# Fitting a nanobody to a helical patch on a PH domain-containing protein

How does a binder cover a surface where oily and charged side chains lie side by side? The target, a PH domain-containing protein, poses this problem at a largely helical site. Burying nonpolar surface is generally favorable, but stripping water from a nearby charge is costly unless a polar partner replaces it.

Target sequence: MRLETYFEHDSDDQILQKRSHDELKLWLQQINYNVEESDRLAKISSNVLKDRALRDAFLEMITYMQDVLKELKAYEKSMPNYKECDHLECDMFYINKHQSIGHKYLNTIKGYQKIKDTFYSQFLH

Starting nanobody (VHH): QLQLVESGGGLVQAGGSMRLSCAASRNIGFNTMGWHRQAPGKQRELVAKIKNDKPYYADSVKGRFTISRDNTKNTVYLQMNSLKVEDTAVYYCAAESNFIDRTYWGQGTQVTVSS

Computed backbone of the complex, before any changes:
């Protein structure tokens, strides 16, 4: 009877894939919520603050975040191909892709906080 | 979704003046508006930008060019004085969002300065 040897690399890849997918789910949830919140803040900007420029800024943010959602969903759709990776260069491609999309997500959140700060400043004058 | 249309370019003699206009399709109050130019065989370079009503200029145009904007008309201007042959380029209007990583570009307008 022969014992099969498992490579530590394969176990690590499975852990990374799960973490990446769980993190991506959180990013999708956050962006979806921010889109719905932005719609409400655009309406308040227009109807309460009478600030057309701020309304237009929230509408632009919505369009941008919808584009980010498209990228996140496309990345999620590509994740089953991760399980078929059989060499280091393929693994590194997916790690780098996750990091790149994560930076775009973070920058999106930072921009959204900035527009919300601008919105709140209209009440603190 | 933000569209920019440049106008006012053309042929001008060295030492002359010209004013470029850029009409935006939406409010630009939360945008950093700018002008870039690209001479034949060169990379596109920043000429001037205006952020929070504060202008910035490339060294090559400082004192000769003036950027301004009229938010009520959604329009940004570049007044170019004391024009030189080396100012010959296609001039592009640019709008940077203050909140997202997105820059909108116009189609460009040719400025030709003859000696």
């Amino acid at each position: 009877m022969r014992l099969e040897t498992y490579f530590e690399h394969d176990s690590d890849d499975q852990i990374l894939q799960k973490r990446s997918h769980d993190e991506l789910k959180l990013w999708l949830q956050q962006i979806n919520y921010n889109v719905e919140e932005s719609d409400r803040l655009a309406k308040i900007s227009s109807n309460v603050l009478k600030d057309r420029a701020l309304r237009d800024a929230f509408l632009e943010m919505i369009t941008y975040m919808q584009d980010v959602l498209k990228e996140l969903k496309a990345y999620e759709k590509s994740m089953p191909n991760y399980k078929e990776c059989d060499h280091l260069e393929c693994d590194m491609f997916y790690i780098n892709k996750h990091q790149s999309i994560g930076h775009k997500y973070l920058n999106t959140i930072k921009g959204y906080q900035k527009i919300k700060d601008t919105f709140y400043s209209q009440f603190l004058h | 979704q933000l569209q920019l249309v440049e106008s006012g370019g053309g042929l001008v003699q060295a030492g002359g003046s010209m004013r470029l206009s850029c009409a935006a399709s939406r409010n630009i109050g939360f945008n950093t508006m700018g002008w870039h130019r690209q001479a034949p065989g060169k990379q596109r370079e920043l000429v001037a930008k205006i952020k929070n009503d504060k202008p910035y200029y490339a060294d090559s145009v400082k004192g000769r060019f003036t950027i301004s904007r009229d938010n009520t008309k959604n329009t940004v201007y570049l007044q170019m004085n004391s024009l030189k042959v080396e100012d010959t380029a296609v001039y592009y209007c640019a709008a940077e969002s203050n909140f997202i990583d997105r820059t909108y570009w116009g189609q460009g307008t040719q400025v030709t300065v003859s000696s």

All structures and outcomes are computed rather than measured, with each effect drawn from a comparison of predicted interfaces. Numbering is sequential along each chain and follows no antibody scheme.

The starting binder uses two loops. In CDR1, R26 rests on target D56, N27 on target A53, and F30 on target A53, L54 and T118. In CDR3, N98, F99, I100, R102 and Y104 meet the helices. Each design is made from the current lead and compared with it, beginning with this sequence.

## 1. N27->R/I100->V

Is N27->R/I100->V likely to make the binder stickier toward the target? No, it is predicted to be less sticky.

In CDR1, R27 only grazes target A53 and D56, and nearby F30 loses its packing against target A53, L54 and T118. In CDR3, the smaller V100 keeps isoleucine's contacts with target E60, M61 and Y64. Unseating F30 may explain the decline, though neither substitution is tested alone. The starting design remains the lead.

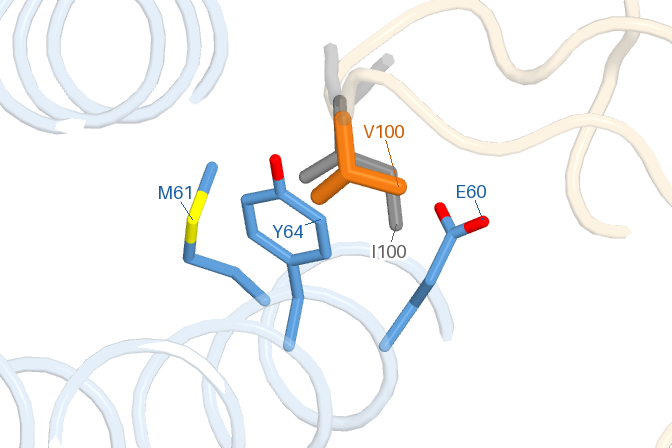
I100->V beside target E60, M61 and Y64, with the old side chain gray, the new one orange and target residues blue. Each close-up shows one of several predicted models, with close polar atoms joined by dashes; the text follows the consensus of the predictions, so the two can differ.

## 2. F30->I/I100->L

Does F30->I/I100->L make this binder stickier? No, it is predicted to be far less sticky.

The pair removes the ring lying against target A53, L54 and T118 and changes the branching of the side chain on target E60, M61 and Y64. The complex cannot be modelled reliably, so the new contacts are unknown. Both positions stay hydrophobic, which suggests that shape also matters. Neither substitution is kept.

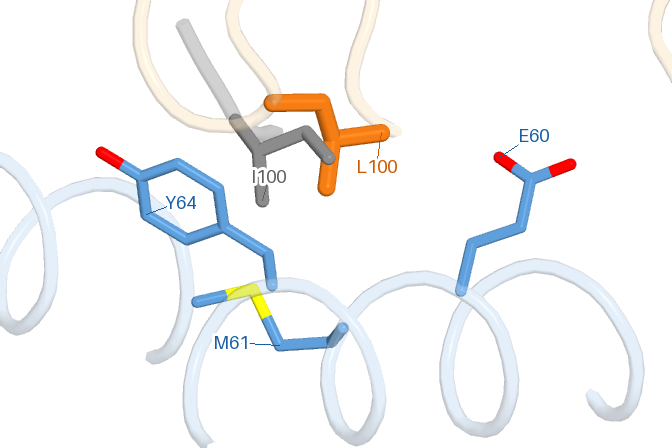
I100->L with target E60, M61 and Y64.

## 3. Y56->D/D101->P

Does binding survive Y56->D/D101->P intact? Yes, and it is predicted to improve.

Binder position 56, in CDR2, has no lasting contact before or after. In CDR3, D101 only brushes target Y64, whereas P101 settles against it and binder R102 stops packing there. Proline plausibly offers the aromatic ring a nonpolar face while stiffening the loop, but the gain belongs to the pair. Both substitutions enter the new lead.

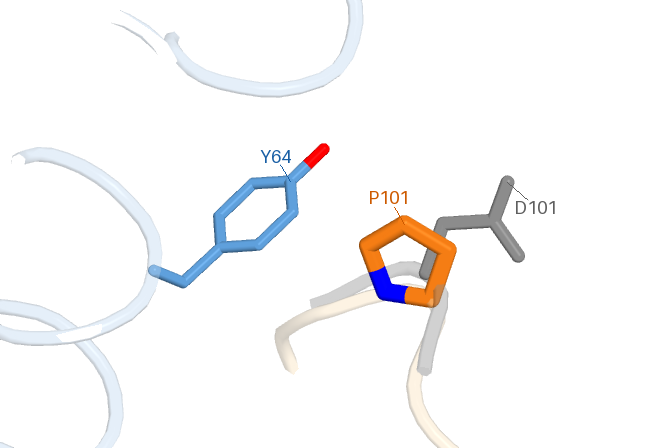
D101->P next to target Y64.

## 4. F30->Y/N31->Y

Does F30->Y/N31->Y do anything to binding at all? Yes, it strengthens predicted binding.

In CDR1, Y30 preserves the ring's contacts with target A53, L54 and T118 and adds a hydrogen bond to target D51. N31 has no consistent partner, but Y31 hydrogen-bonds to target E60. Binder F99 also gains contact with target T118. Tyrosine hydroxyls suit such carboxylates, although this design cannot show which substitution matters. Both are carried forward.

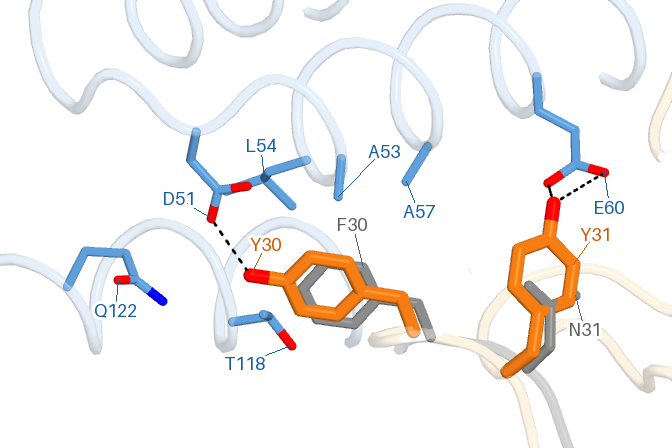
F30->Y/N31->Y among target D51, A53, L54, E60 and T118.

## 5. F99->R/I100->L

What is the expected outcome of F99->R/I100->L relative to the current lead? Binding is likely to be severely impaired.

In the lead, F99 of CDR3 nestles among target A57, K114, I115 and T118. Arginine would bring positive charge to this largely nonpolar spot, next to a lysine. That is only a possible cause, since no dependable pose emerges and binder I100 changes too. The lead stands.

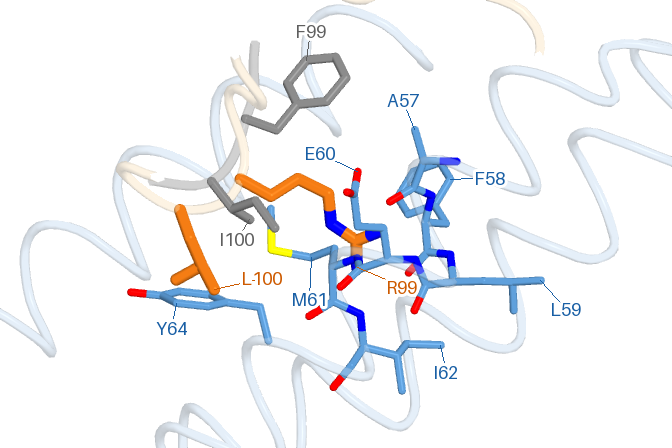
F99->R/I100->L laid onto the earlier design's pose, near target A57, E60, M61 and Y64.

## 6. F99->D/I100->Y

How does F99->D/I100->Y affect affinity for the target? Predicted affinity falls sharply.

Aspartate replaces the CDR3 ring with a short, charged group, while tyrosine adds bulk where I100 meets target E60, M61 and Y64. The binder's placement is too uncertain to read contacts from. Designs with either charge at position 99 fare badly, consistent with a need for nonpolar surface, though each also alters position 100. Both substitutions are dropped.

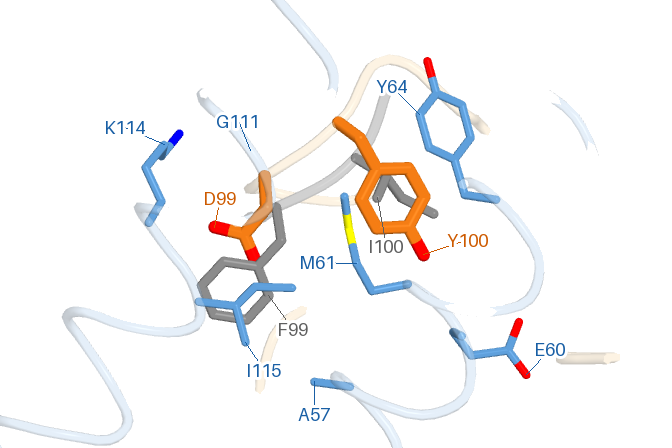
F99->D/I100->Y with target A57, E60, M61, Y64, K114 and I115.

## 7. N98->T/I100->L

Is N98->T/I100->L likely to make the binder stickier? No, it is likely less sticky.

In CDR3, T98 retains the backbone hydrogen bond to target K114 and adds packing there, while L100 touches the same residues as isoleucine. Binder N27 gains a hydrogen bond to target D56, and binder K51 no longer sits near the like charge of target K114. These seemingly helpful changes do not explain the decline. The lead is unchanged.

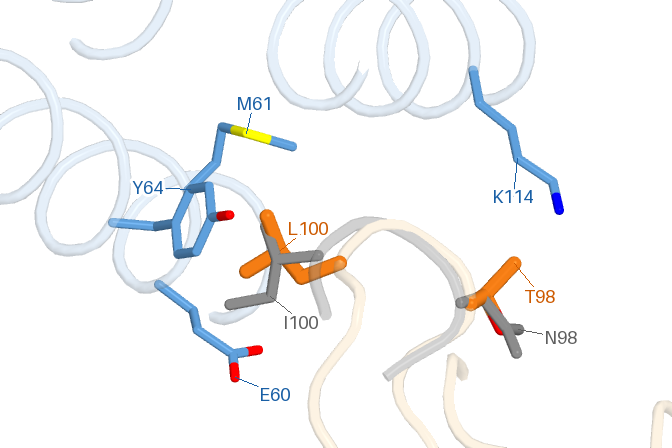
N98->T/I100->L beside target E60, M61, Y64 and K114.

## 8. Y30->L/Y31->R

Does Y30->L/Y31->R make this binder stickier? No, the prediction is for a weaker hold.

L30 still touches target A53 and L54 but loses target D51 and T118, and binder F99 also parts from T118. R31 turns the hydrogen bond with target E60 into a salt bridge. The new charge pair apparently cannot make up for what the two CDR1 rings provide. The lead keeps both tyrosines.

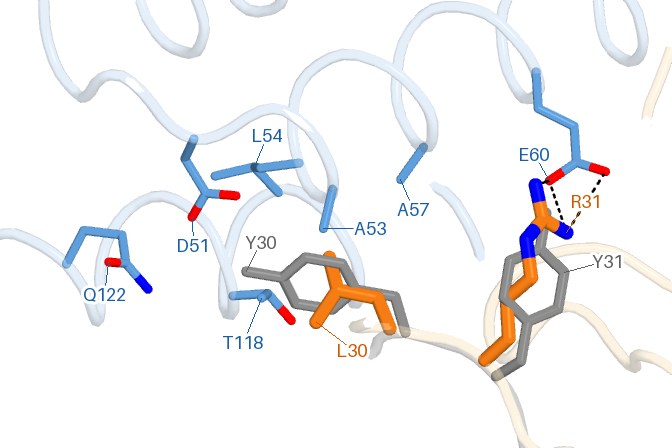
Y30->L/Y31->R among target D51, A53, L54, E60 and T118.

## 9. S97->F

Does binding survive S97->F intact? No, it is predicted to weaken.

The small CDR3 serine only skims target E60, while phenylalanine lies against target A57, E60 and M61. However, two hydrogen bonds disappear: binder Y30 to target D51, and the binder's N98 backbone to target K114. The added bulk may shift both loops, so a local gain in packing costs fit elsewhere. Serine stays.

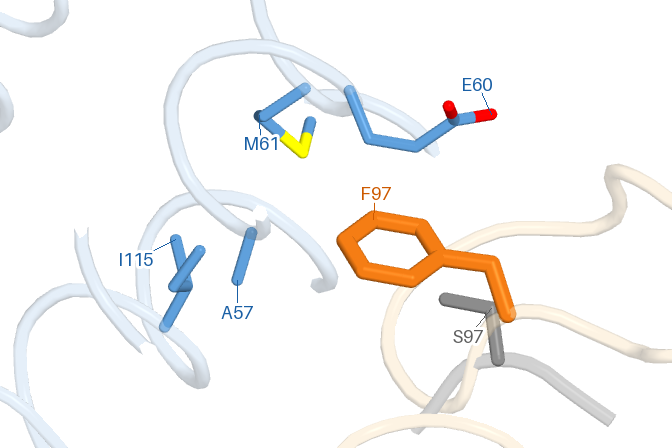
S97->F near target A57, E60, M61 and I115.

## 10. Y30->F/S97->L

Does Y30->F/S97->L change binding at all? Yes, it weakens modelled binding.

F30 keeps the ring's packing and adds target A57, but cannot hydrogen-bond to target D51. L97 presses against target A57 and E60. The backbones of binder L2 and N27 gain hydrogen bonds to target E60 and D56, respectively, while binder Y31 and N98 lose theirs. Again, a larger residue at 97 accompanies a rearranged interface, which may reflect crowding. Neither substitution is adopted.

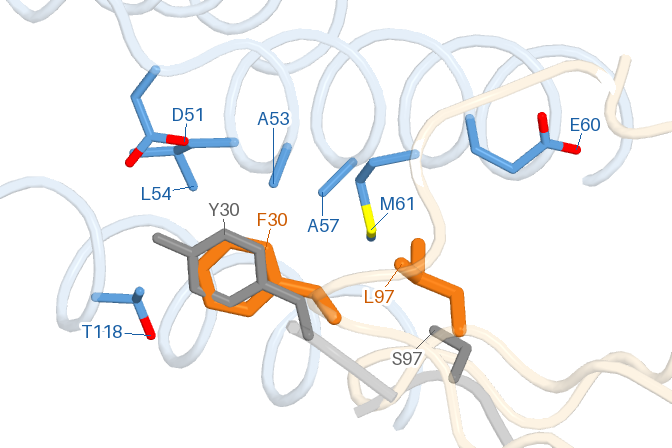
Y30->F/S97->L with target D51, A53, L54, A57, E60 and T118.

## 11. Y30->I/K51->Y

How is Y30->I/K51->Y expected to compare with the current lead? Binding is likely to be much poorer.

In CDR2, Y51 removes a positive charge near target K114 but finds no stable contact. In CDR1, I30 touches target A53 and A57, giving up target D51, L54 and T118. Binder F99 loses T118 as well. Any relief from repulsion seems outweighed, plausibly by the missing ring at position 30. The lead stands.

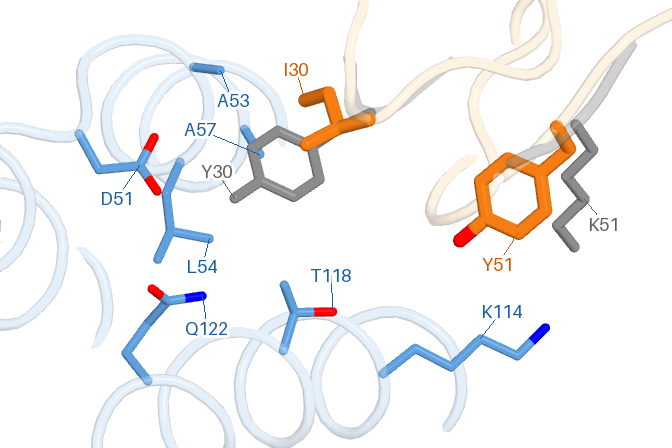
Y30->I/K51->Y with target D51, A53, L54, A57, K114 and T118.

## 12. Y30->M/N98->D

What effect does Y30->M/N98->D have on affinity? Computed affinity decreases.

Flexible M30 reaches target A53, L54 and T118 but makes no hydrogen bond to target D51. D98 might seem a natural partner for target K114, yet it scarcely touches that lysine, and the backbone hydrogen bond is gone. Binder F99 also slips off target T118. Either substitution could be responsible, and neither is kept.

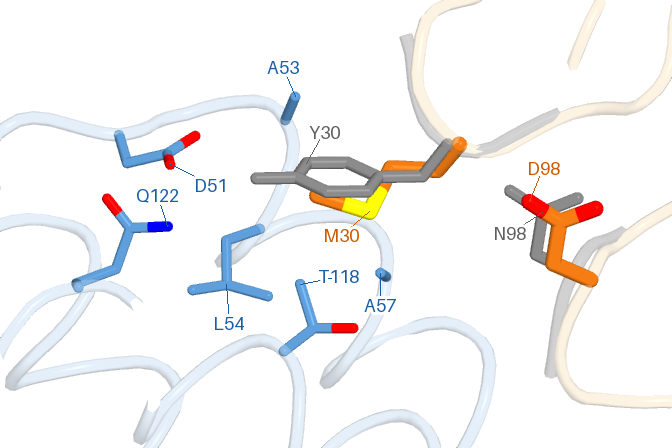
Y30->M/N98->D, shown with target D51, A53, L54 and T118.

## 13. Y30->F

Is Y30->F likely to make the binder stickier? No, predicted binding is about the same.

Removing the hydroxyl ends the hydrogen bond to target D51, while the ring stays against target A53, L54 and T118. The ring therefore appears to be the useful part. This also points to N31->Y as the main gain in design 4, and to S97->L as the liability in design 10. The lead retains Y30.

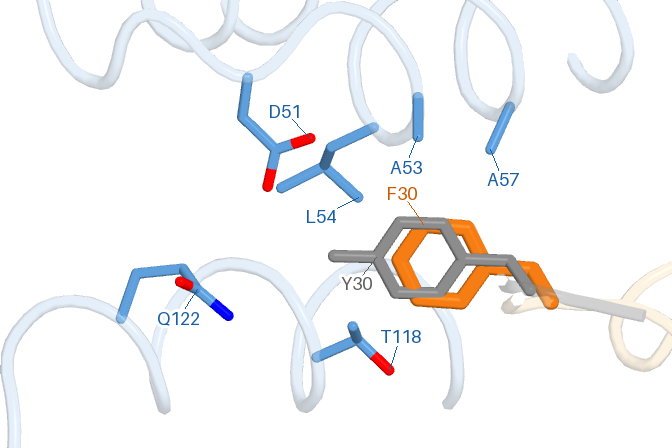
Y30->F beside target D51, A53, L54 and T118.

## 14. Y31->H/I100->W

Does Y31->H/I100->W make this binder stickier? No, it is expected to be much less sticky.

H31 preserves the hydrogen bond to target E60, and W100 still meets target E60, M61 and Y64. Nearby, though, binder N98 loses its bond to target K114 and binder P101 leaves target Y64, while binder N27 gains contacts with target D56. Tryptophan may be too large for CDR3 to seat well, although histidine could contribute. Both are discarded.

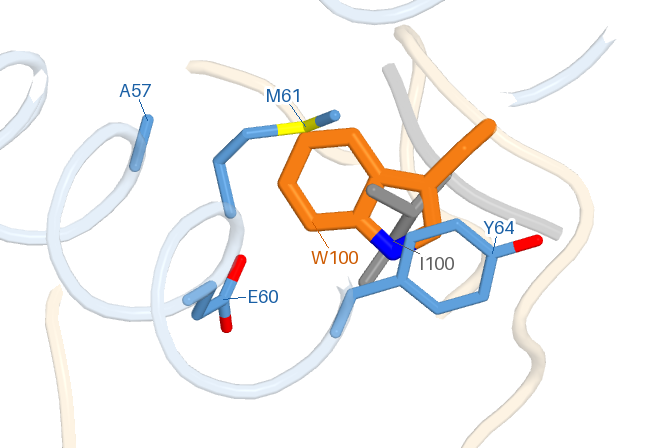
I100->W against target A57, E60, M61 and Y64.

## 15. F99->E/I100->M

Does binding survive F99->E/I100->M intact? No, it is predicted to weaken greatly.

E99 touches target G111, K114 and I115, but loses target A57 and T118 and forms no salt bridge. M100 keeps isoleucine's partners. Binder Y31 and N98 lose their hydrogen bonds as the backbones of binder L2 and N27 gain others. A plausible cost is putting an unpaired carboxylate where a nonpolar ring fits. The lead is unchanged.

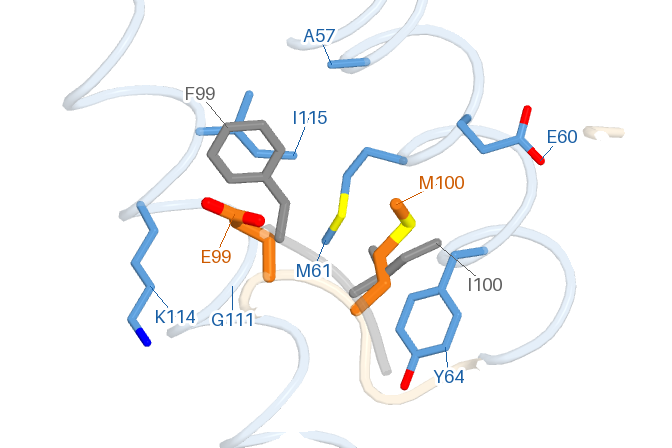
F99->E/I100->M among target A57, E60, M61, Y64, G111, K114 and I115.

## 16. N98->Y/F99->S

Does N98->Y/F99->S do anything to binding? Yes, it greatly weakens predicted binding.

Y98 keeps the backbone hydrogen bond to target K114. S99 touches only target G111, abandoning the ring's contacts with target A57, K114, I115 and T118, while binder S97 gains a hydrogen bond to target E60. Serine is uncharged, so lost packing offers a common explanation for all the position 99 designs, though none isolates it. Neither substitution is retained.

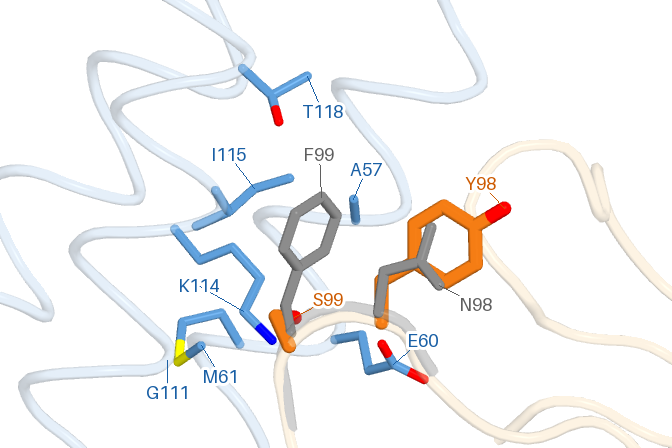
N98->Y/F99->S with target A57, G111, K114, I115 and T118.

## 17. G29->K

What is the expected outcome of G29->K relative to the current lead? Binding is likely improved.

This CDR1 glycine has no persistent contact, whereas lysine reaches D51 in a target loop and forms a salt bridge. The other contacts hold. As the only substitution, it earns the credit, probably by pairing with a charge at the edge of the site without disturbing the packing. K29 joins the lead.

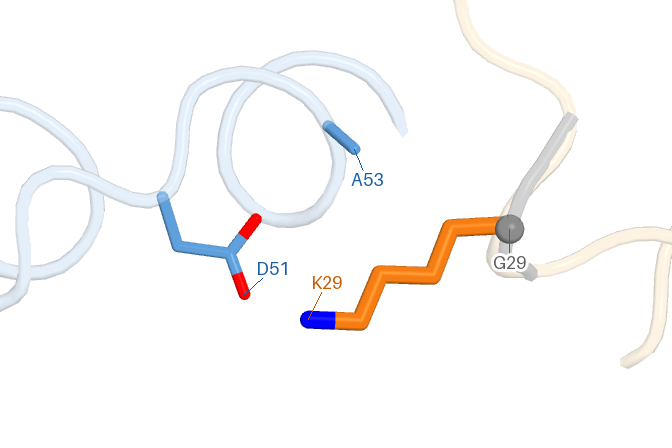
G29->K near target D51 and A53.

## What this target wants from a binder

Design 17 is the best overall. It carries G29->K/F30->Y/N31->Y/Y56->D/D101->P, has a confidently modelled interface, and is predicted to bind far better than the starting nanobody.

Final sequence: QLQLVESGGGLVQAGGSMRLSCAASRNIKYYTMGWHRQAPGKQRELVAKIKNDKPDYADSVKGRFTISRDNTKNTVYLQMNSLKVEDTAVYYCAAESNFIPRTYWGQGTQVTVSS

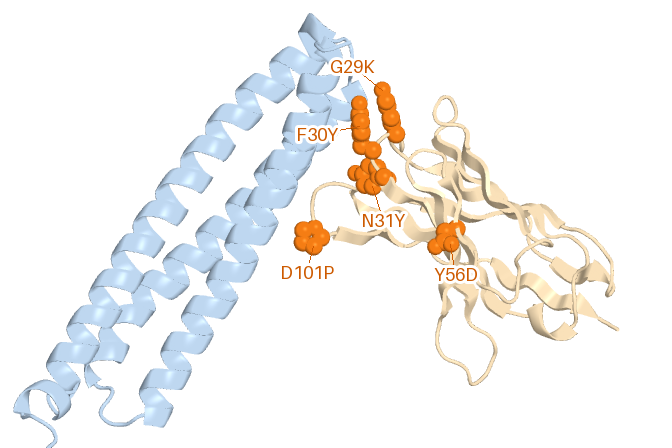
The whole final complex, with the target pale blue, the binder pale orange and side chains that differ from the start as orange spheres.

The predictions favor a nonpolar center with closely fitted shapes. Binder position 30 suits an aromatic ring, tyrosine or phenylalanine, against target A53, L54 and T118. Binder F99 covers target A57, K114, I115 and T118, and binder I100 covers target E60, M61 and Y64, with P101 alongside. Every design replacing F99 or I100 fares worse, although each carries two substitutions.

Around that center, the predictions favor partners for the target's charges: binder K29 for target D51, binder Y31 for target E60, and the binder's N98 backbone for target K114. Binder R102 and Y104 also pair with target D67 and E60, respectively, but are never varied.

They disfavor bulky hydrophobic residues at binder position 97 and, on the evidence of paired substitutions, nonaromatic residues at 30, small or charged residues at 99, and large rings at 100. Added contacts appear most useful when they leave the existing fit of both loops intact.